# A minibinder against a nuclear transport factor 2 family protein

We begin with a 70-residue minibinder that lays two helices against its target, a nuclear transport factor 2 family protein from Cytophagales.

The target: MSTLEEIQLVEQRLREAMLGSNIEELDALLSDELLVTGPDGKLVGKADDLAAHRTGIVRIESMVPQETIIKILPETAVVFALMAMQGFIQDQAFAGLYRYTRVWSRQTGNWQIVAAHISPAT

The starting design: SPPPTPEQARRLRQAARFLRREERQLRRLDREAAENGEAGTEAARRRRSELVNAFEFMFGALFGDLFRDQ

This is the structural model for those sequences.
């Protein structure tokens, strides 16, 4: 399997884990060192992200990739994904287009996300 | 500064609703910790902090522009 195909598979696993709020799968795909930057510059880590899914603060009902660009580097891949998403945050409905940048690393032997940025793409 | 537009006013009301829901959920978390004999433990503080961080991230992402002075 090529590195590109590996990244496509872990990206699919991530989408499925987010849609199902699958804590075990998210725990496997997220690095313990993960930092995620939001549109206002705030940072959250893996434990914060898992807590949002575990408690039901975020419930994603639909994630449809619109554009995906994958750049392969040594032991690293950078993914730029435009996603059409809808669901609920704090029981309030949301829907829109979001740009994700994700950095995958396999330095631990498995692909894990070590950094990400999320912005609305309006 | 000028008064909020109708859209900005609607979003400010949504932001206020978000914060009231956050407060209720944190009170629920605190009550559950007390019922389980975990109030004041490091584990309970850590779980609470993780939830607060998630709330702050989501609030900033949804409403942060309303409070930035540009």
């Amino acid at each position: 399997m090529s590195t590109l195909e590996e990244i496509q598979l872990v990206e699919q696993r991530l989408r499925e884990a987010m849609l199902g709020s699958n804590i075990e799968e998210l725990d496997a795909l997220l690095s313990d060192e993960l930092l995620v930057t939001g549109p206002d510059g705030k940072l959250v880590g893996k434990a914060d992200d898992l807590a949002a899914h575990r408690t039901g603060i975020v419930r994603i009902e639909s994630m449809v990739p619109q554009e995906t660009i994958i750049k392969i580097l040594p032991e690293t891949a950078v993914v730029f994904a435009l996603m059409a998403m809808q669901g609920f945050i704090q029981d309030q409905a949301f829907a829109g287009l979001y740009r994700y940048t994700r950095v995958w690393s396999r330095q631990t032997g498995n692909w894990q996300i070590v950094a990400a940025h999320i912005s609305p793409a309006t | 500064s000028p008064p909020p537009t109708p859209e900005q006013a609607r979003r400010l009301r949504q932001a206020a609703r978000f914060l009231r829901r956050e407060e209720r959920q944190l009170r629920r978390l605190d009550r559950e910790a007390a019922e389980n004999g975990e109030a004041g433990t490091e584990a309970a503080r850590r779980r609470r902090s993780e939830l607060v961080n998630a709330f702050e991230f989501m609030f900033g992402a949804l409403f942060g522009d309303l409070f930035r002075d540009q």

Helix 2 supplies most of the hydrophobic contact. Its F57 lies across target V36, T37, G38, K42 and V44, while its L51, F55, M58 and L62 cover the area around target I57 and I89. Helix 1 uses F18, R21 and Q25 to hold the target loop carrying Q90 and D91.

The structures, and every verdict on whether a change helps, hurts or spares binding, are computed rather than measured. Each mutant is made from the best design so far, which we call the reference, and ranked against it. Mutations are always in the binder, and target residues are labelled as such.

## Across the two helices

Our first mutant, N53A/M58F, ranks far lower than the starting design. In the reference, N53 hydrogen-bonds to target D48, and M58 rests against target V58 and I89. Alanine cannot make that bond, and a rigid ring may fit poorly where methionine bends. The mutant has no reliable pose, however, so we cannot apportion the blame.

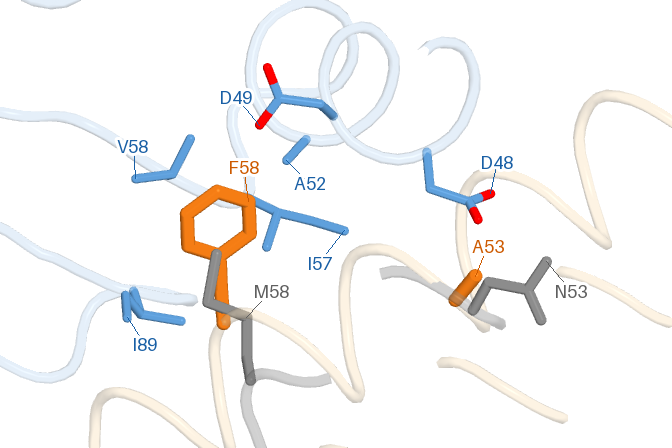
N53A/M58F near target D48, V58 and I89, with old side chains in gray, new ones in orange and target residues in blue. These views use one predicted model apiece and draw its polar contacts as dashes; only those that persist from model to model count as bonds in the text.

On helix 1, R21L/E22I also ranks far lower. R21 forms a salt bridge with target D91 and a hydrogen bond to the backbone of target Q90, whereas E22 only grazes that glutamine. The mutant's placement is uncertain, but losing arginine's polar contacts is a plausible cost.

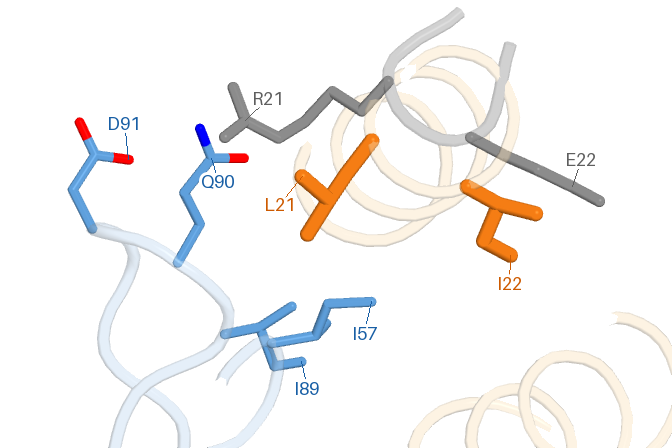
R21L/E22I beside target Q90 and D91.

With E22F/F55T, the design ranks lower. It gives up the ring lying against target I57 and Q90 and adds one at a marginal position. Threonine is also a poor helix former, though without a dependable pose the cause stays open.

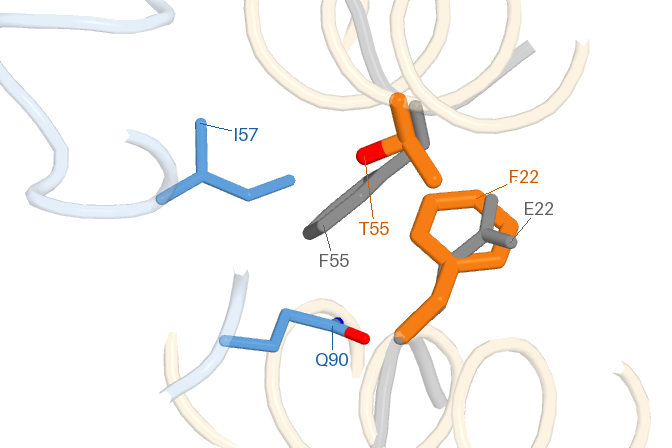
E22F/F55T with target I57 and Q90.

F18N/G60H comes out far lower. F18 leans on target Q90, and G60 just reaches target D40. Losing the aromatic surface could hurt, as could adding bulk where glycine has none; the modelled complex is too uncertain to say.

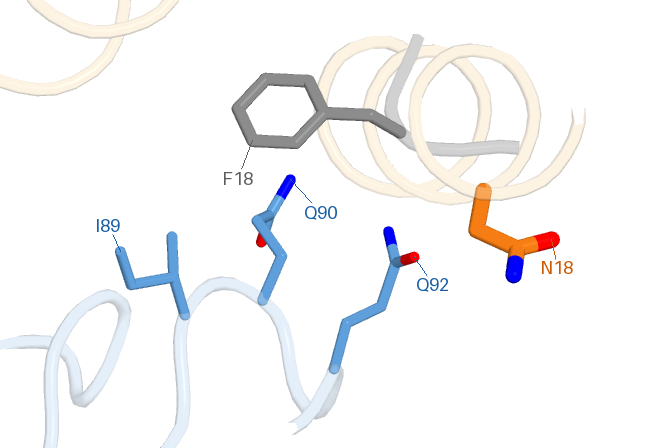
F18N, laid onto the reference pose, near target I89, Q90 and Q92.

R17M/F57I ranks far lower too, and cannot be placed with confidence. R17 hardly meets target Q92 in this reference, so suspicion falls on F57. Isoleucine probably cannot span the target strands at V36 and V44 as a flat ring does.

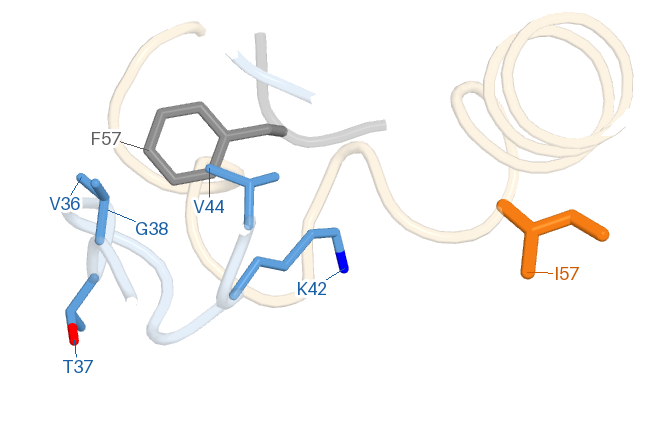
F57I, laid onto the reference pose, against target V36, T37, G38, K42 and V44.

## Helix 2 beside target I57

Next comes L51A/R68L, which ranks far lower. L51 sits against target T55 and I57, while R68, in a loop, brushes target D40. No clear pose emerges, but alanine would be expected to leave the leucine's patch less covered.

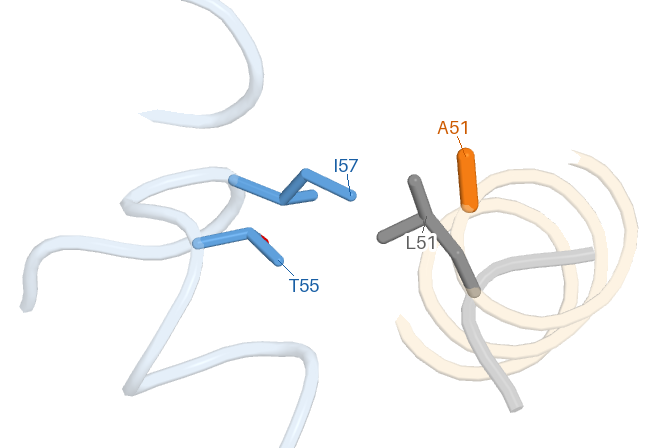
L51A facing target T55 and I57.

E22K/L51V likewise lands far lower, with its pose unresolved. It reverses a charge near target Q90 and shortens the side chain facing target T55 and I57. Valine may lack the reach, although either mutation could be responsible.

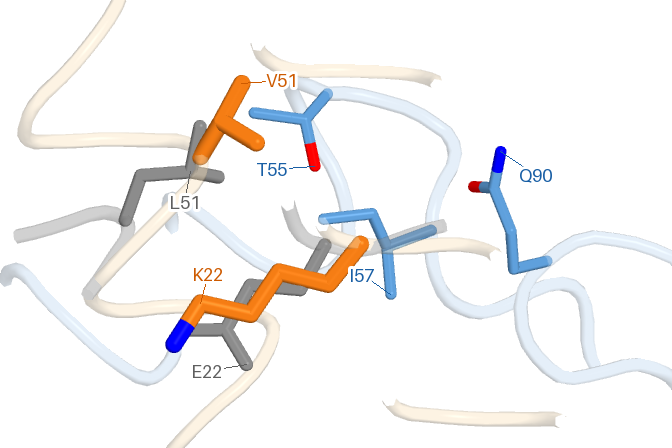
E22K/L51V near target T55, I57 and Q90.

S49A/F55A ranks higher and becomes the reference, so both mutations carry forward. Position 49 has no consistent target contact before or after, and A55 only skims target I57, where the ring lay against target I57 and Q90. Elsewhere, E50 leaves target A47 for target A51 and a salt bridge with target R54, while N53 lets go of target D48. Perhaps the alanines favor the helix or let it settle more comfortably, but neither can be credited alone.

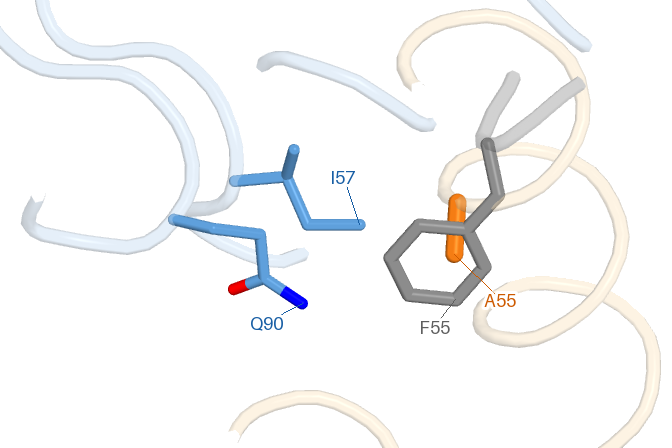
F55A beside target I57 and Q90.

A54V ranks lower than this new reference. Alanine touches target A51; valine meets target D48, A52 and I57, and the binder shifts. N53 regains its bond to target D48, but L51 loses target T55 and M58 loses target A52. The branched side chain seems to nudge the helix out of its seat.

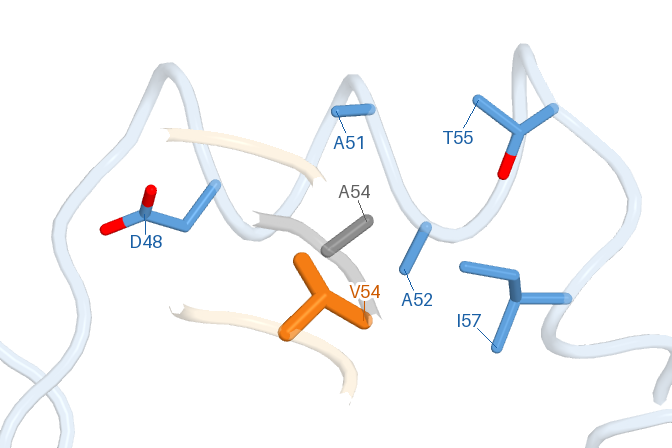
A54V among target D48, A51, A52 and I57.

## Around target Q90 and T55

Back on helix 1, R17W ranks lower. Arginine now hydrogen-bonds to target Q92, and tryptophan replaces that bond with packing along target Q90, D91 and Q92. R21 also loses its bond to the target Q90 backbone. This polar loop may value hydrogen bonds above added surface.

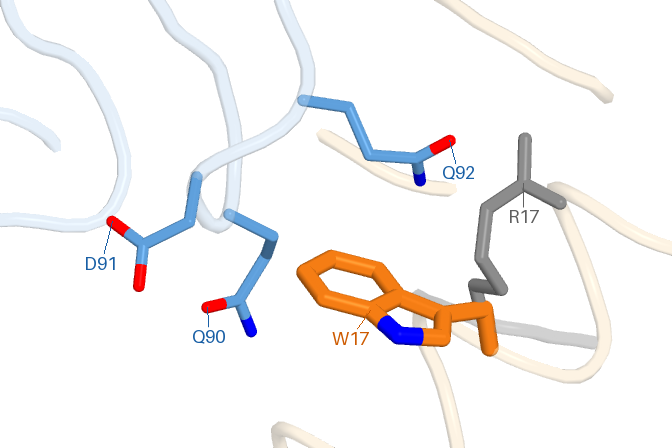
R17W along target Q90, D91 and Q92.

L51A, this time alone, ranks far lower. The mutant has no trustworthy pose, but the single change shows that the leucine matters, presumably for its packing against target T55 and I57.

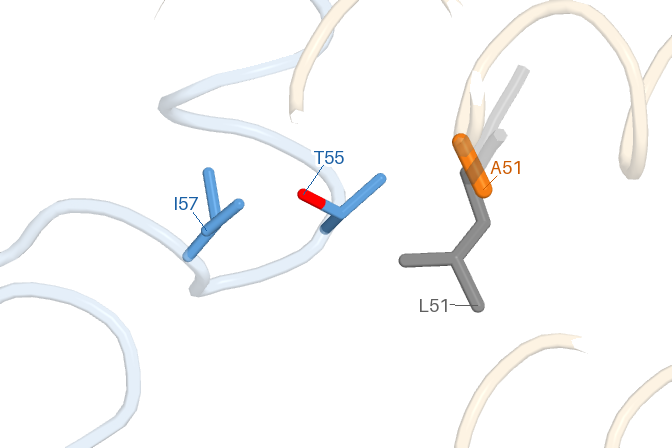
L51A with target T55 and I57.

For Q25R, the ranking is far lower. Glutamine hydrogen-bonds to target Q90; arginine keeps that partner and adds bonds to the backbone of target T55 and G56. Meanwhile M58 gains target V58, and L51 loses target T55. These contacts do not readily explain so large a drop.

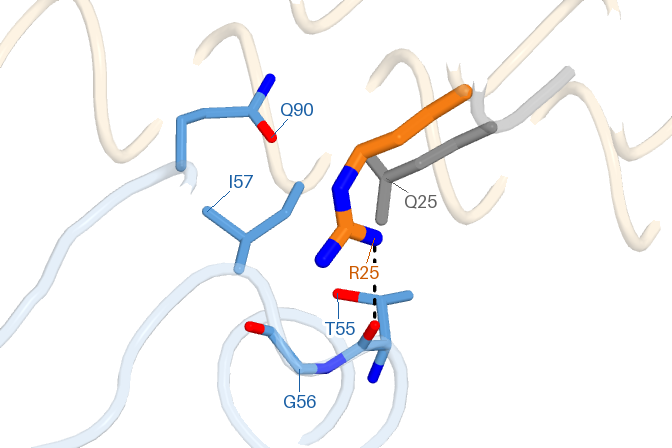
Q25R near target T55, G56 and Q90.

F18Y/F57V ranks far lower, leaving the binder's position in doubt. It adds a hydroxyl to the ring on target Q90 and removes the ring on target V44. We may again suspect position 57, though again it does not change alone.

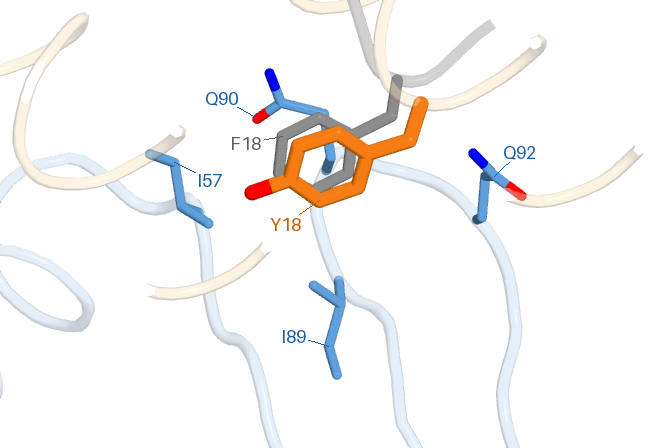
F18Y beside target I89, Q90 and Q92.

R21P/E50K also ends up far lower. R21 engages target Q90 and D91, and E50 pairs with target R54. We have no firm pose to inspect, but proline can disrupt a helix, and lysine would face a like charge.

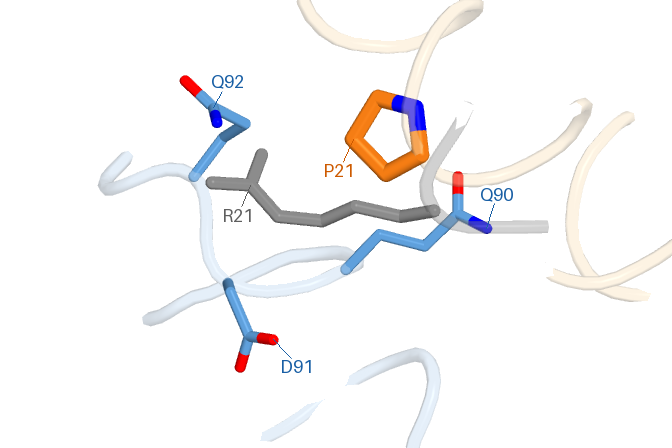
R21P with target Q90, D91 and Q92.

## Along the face of helix 2

A54W ranks far lower. The alanine sits close against the target helix at A51, and the tryptophan mutant finds no convincing placement. Taken with the valine result, this suggests there is little spare room here.

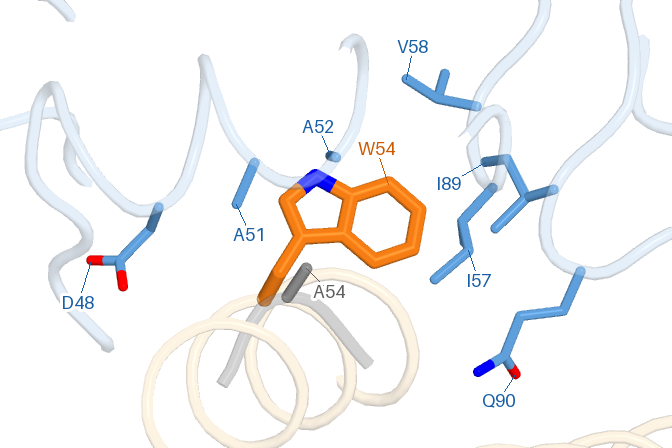
A54W among target D48, A51, A52 and I57.

One turn away, E50F ranks far lower as well. Glutamate lies along target A51, R54 and T55, forming its salt bridge to the arginine. The new pose is uncertain, but phenylalanine cannot pair charges and may suit this partly polar surface poorly.

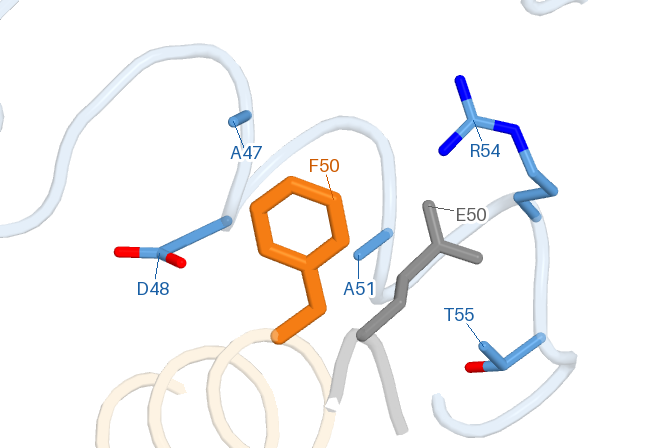
E50F near target A47, A51, R54 and T55.

A61L ranks far higher, and we carry it forward into the reference. Alanine reaches only target P39. Leucine keeps that contact and extends to target Y98, I118, S119 and P120, probably burying a largely hydrophobic patch that alanine leaves open. Elsewhere, F18 gains target I89, N53 bonds to target D48 again, E50 moves its packing back to target A47, and R21 loses its bond to the target Q90 backbone.

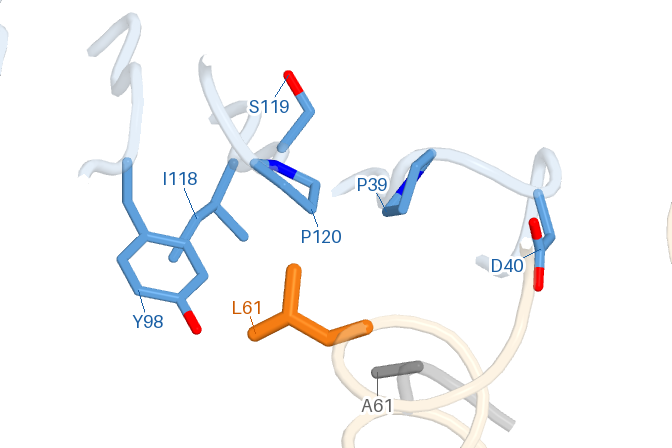
A61L with target P39, Y98, I118, S119 and P120.

Against that reference, M58I ranks far lower. Isoleucine retains methionine's partners, target I57, V58 and I89, and adds target A52, while E56 loses target K42. The contacts alone hardly account for the drop; an unbranched, flexible chain may simply fit better.

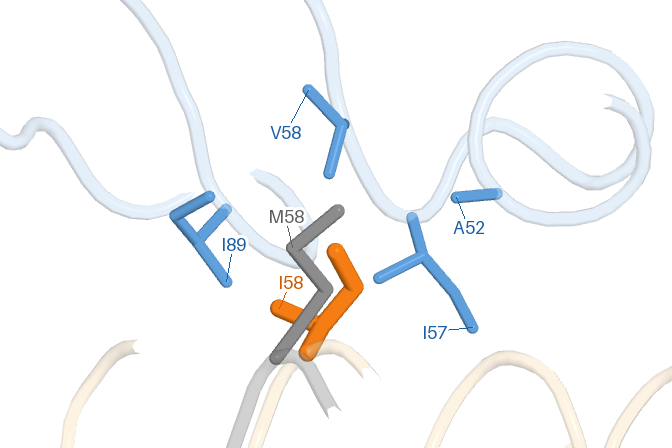
M58I among target A52, I57, V58 and I89.

A54K/A55Q ranks lower. Lysine trades alanine's packing on target A52 for a salt bridge with target D48, and glutamine finds no lasting partner where A55 grazed target I57 and Q90. The binder shifts, and both Q14 and R17 lose hydrogen bonds to target Q92. The new charge pair apparently does not repay that rearrangement.

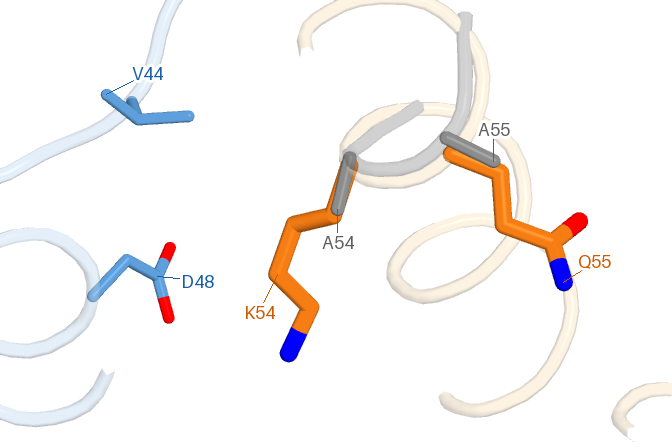
A54K/A55Q near target V44 and D48, with the old binder laid onto the new pose.

## The whole interface

The best design overall is S49A/F55A/A61L, which ranks far higher than the start and has a confidently predicted interface.

Its sequence: SPPPTPEQARRLRQAARFLRREERQLRRLDREAAENGEAGTEAARRRRAELVNAAEFMFGLLFGDLFRDQ

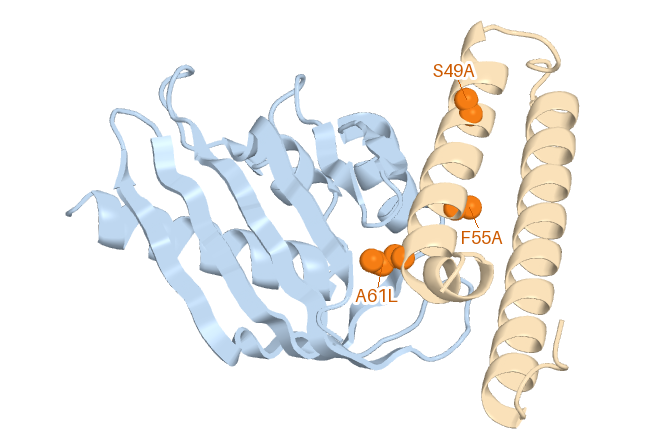
The final complex, with the target in pale blue, the binder in pale orange and side chains that differ from the start as orange spheres.

So what does this target want? The predictions favor a hydrophobic face on helix 2: leucine at 51 against target T55 and I57, flexible methionine at 58 against target I57, V58 and I89, and leucine at 61 reaching target Y98 and I118. Phenylalanine appears to suit 57, over the target strands, and 18, beside target I89 and Q90, though that evidence comes from paired mutations.

Around this core, they favor polar partners: R17, R21 and Q25 for the target loop from Q90 to Q92, glutamate at 50 beside the target helix, and probably N53 for target D48. They favor alanine at 54 and, less certainly, at 49 and 55. The changes to avoid are added bulk at 54, a shorter chain at 51, isoleucine's branching at 58, arginine at 25, and aromatic rings in place of the charges at 17 and 50.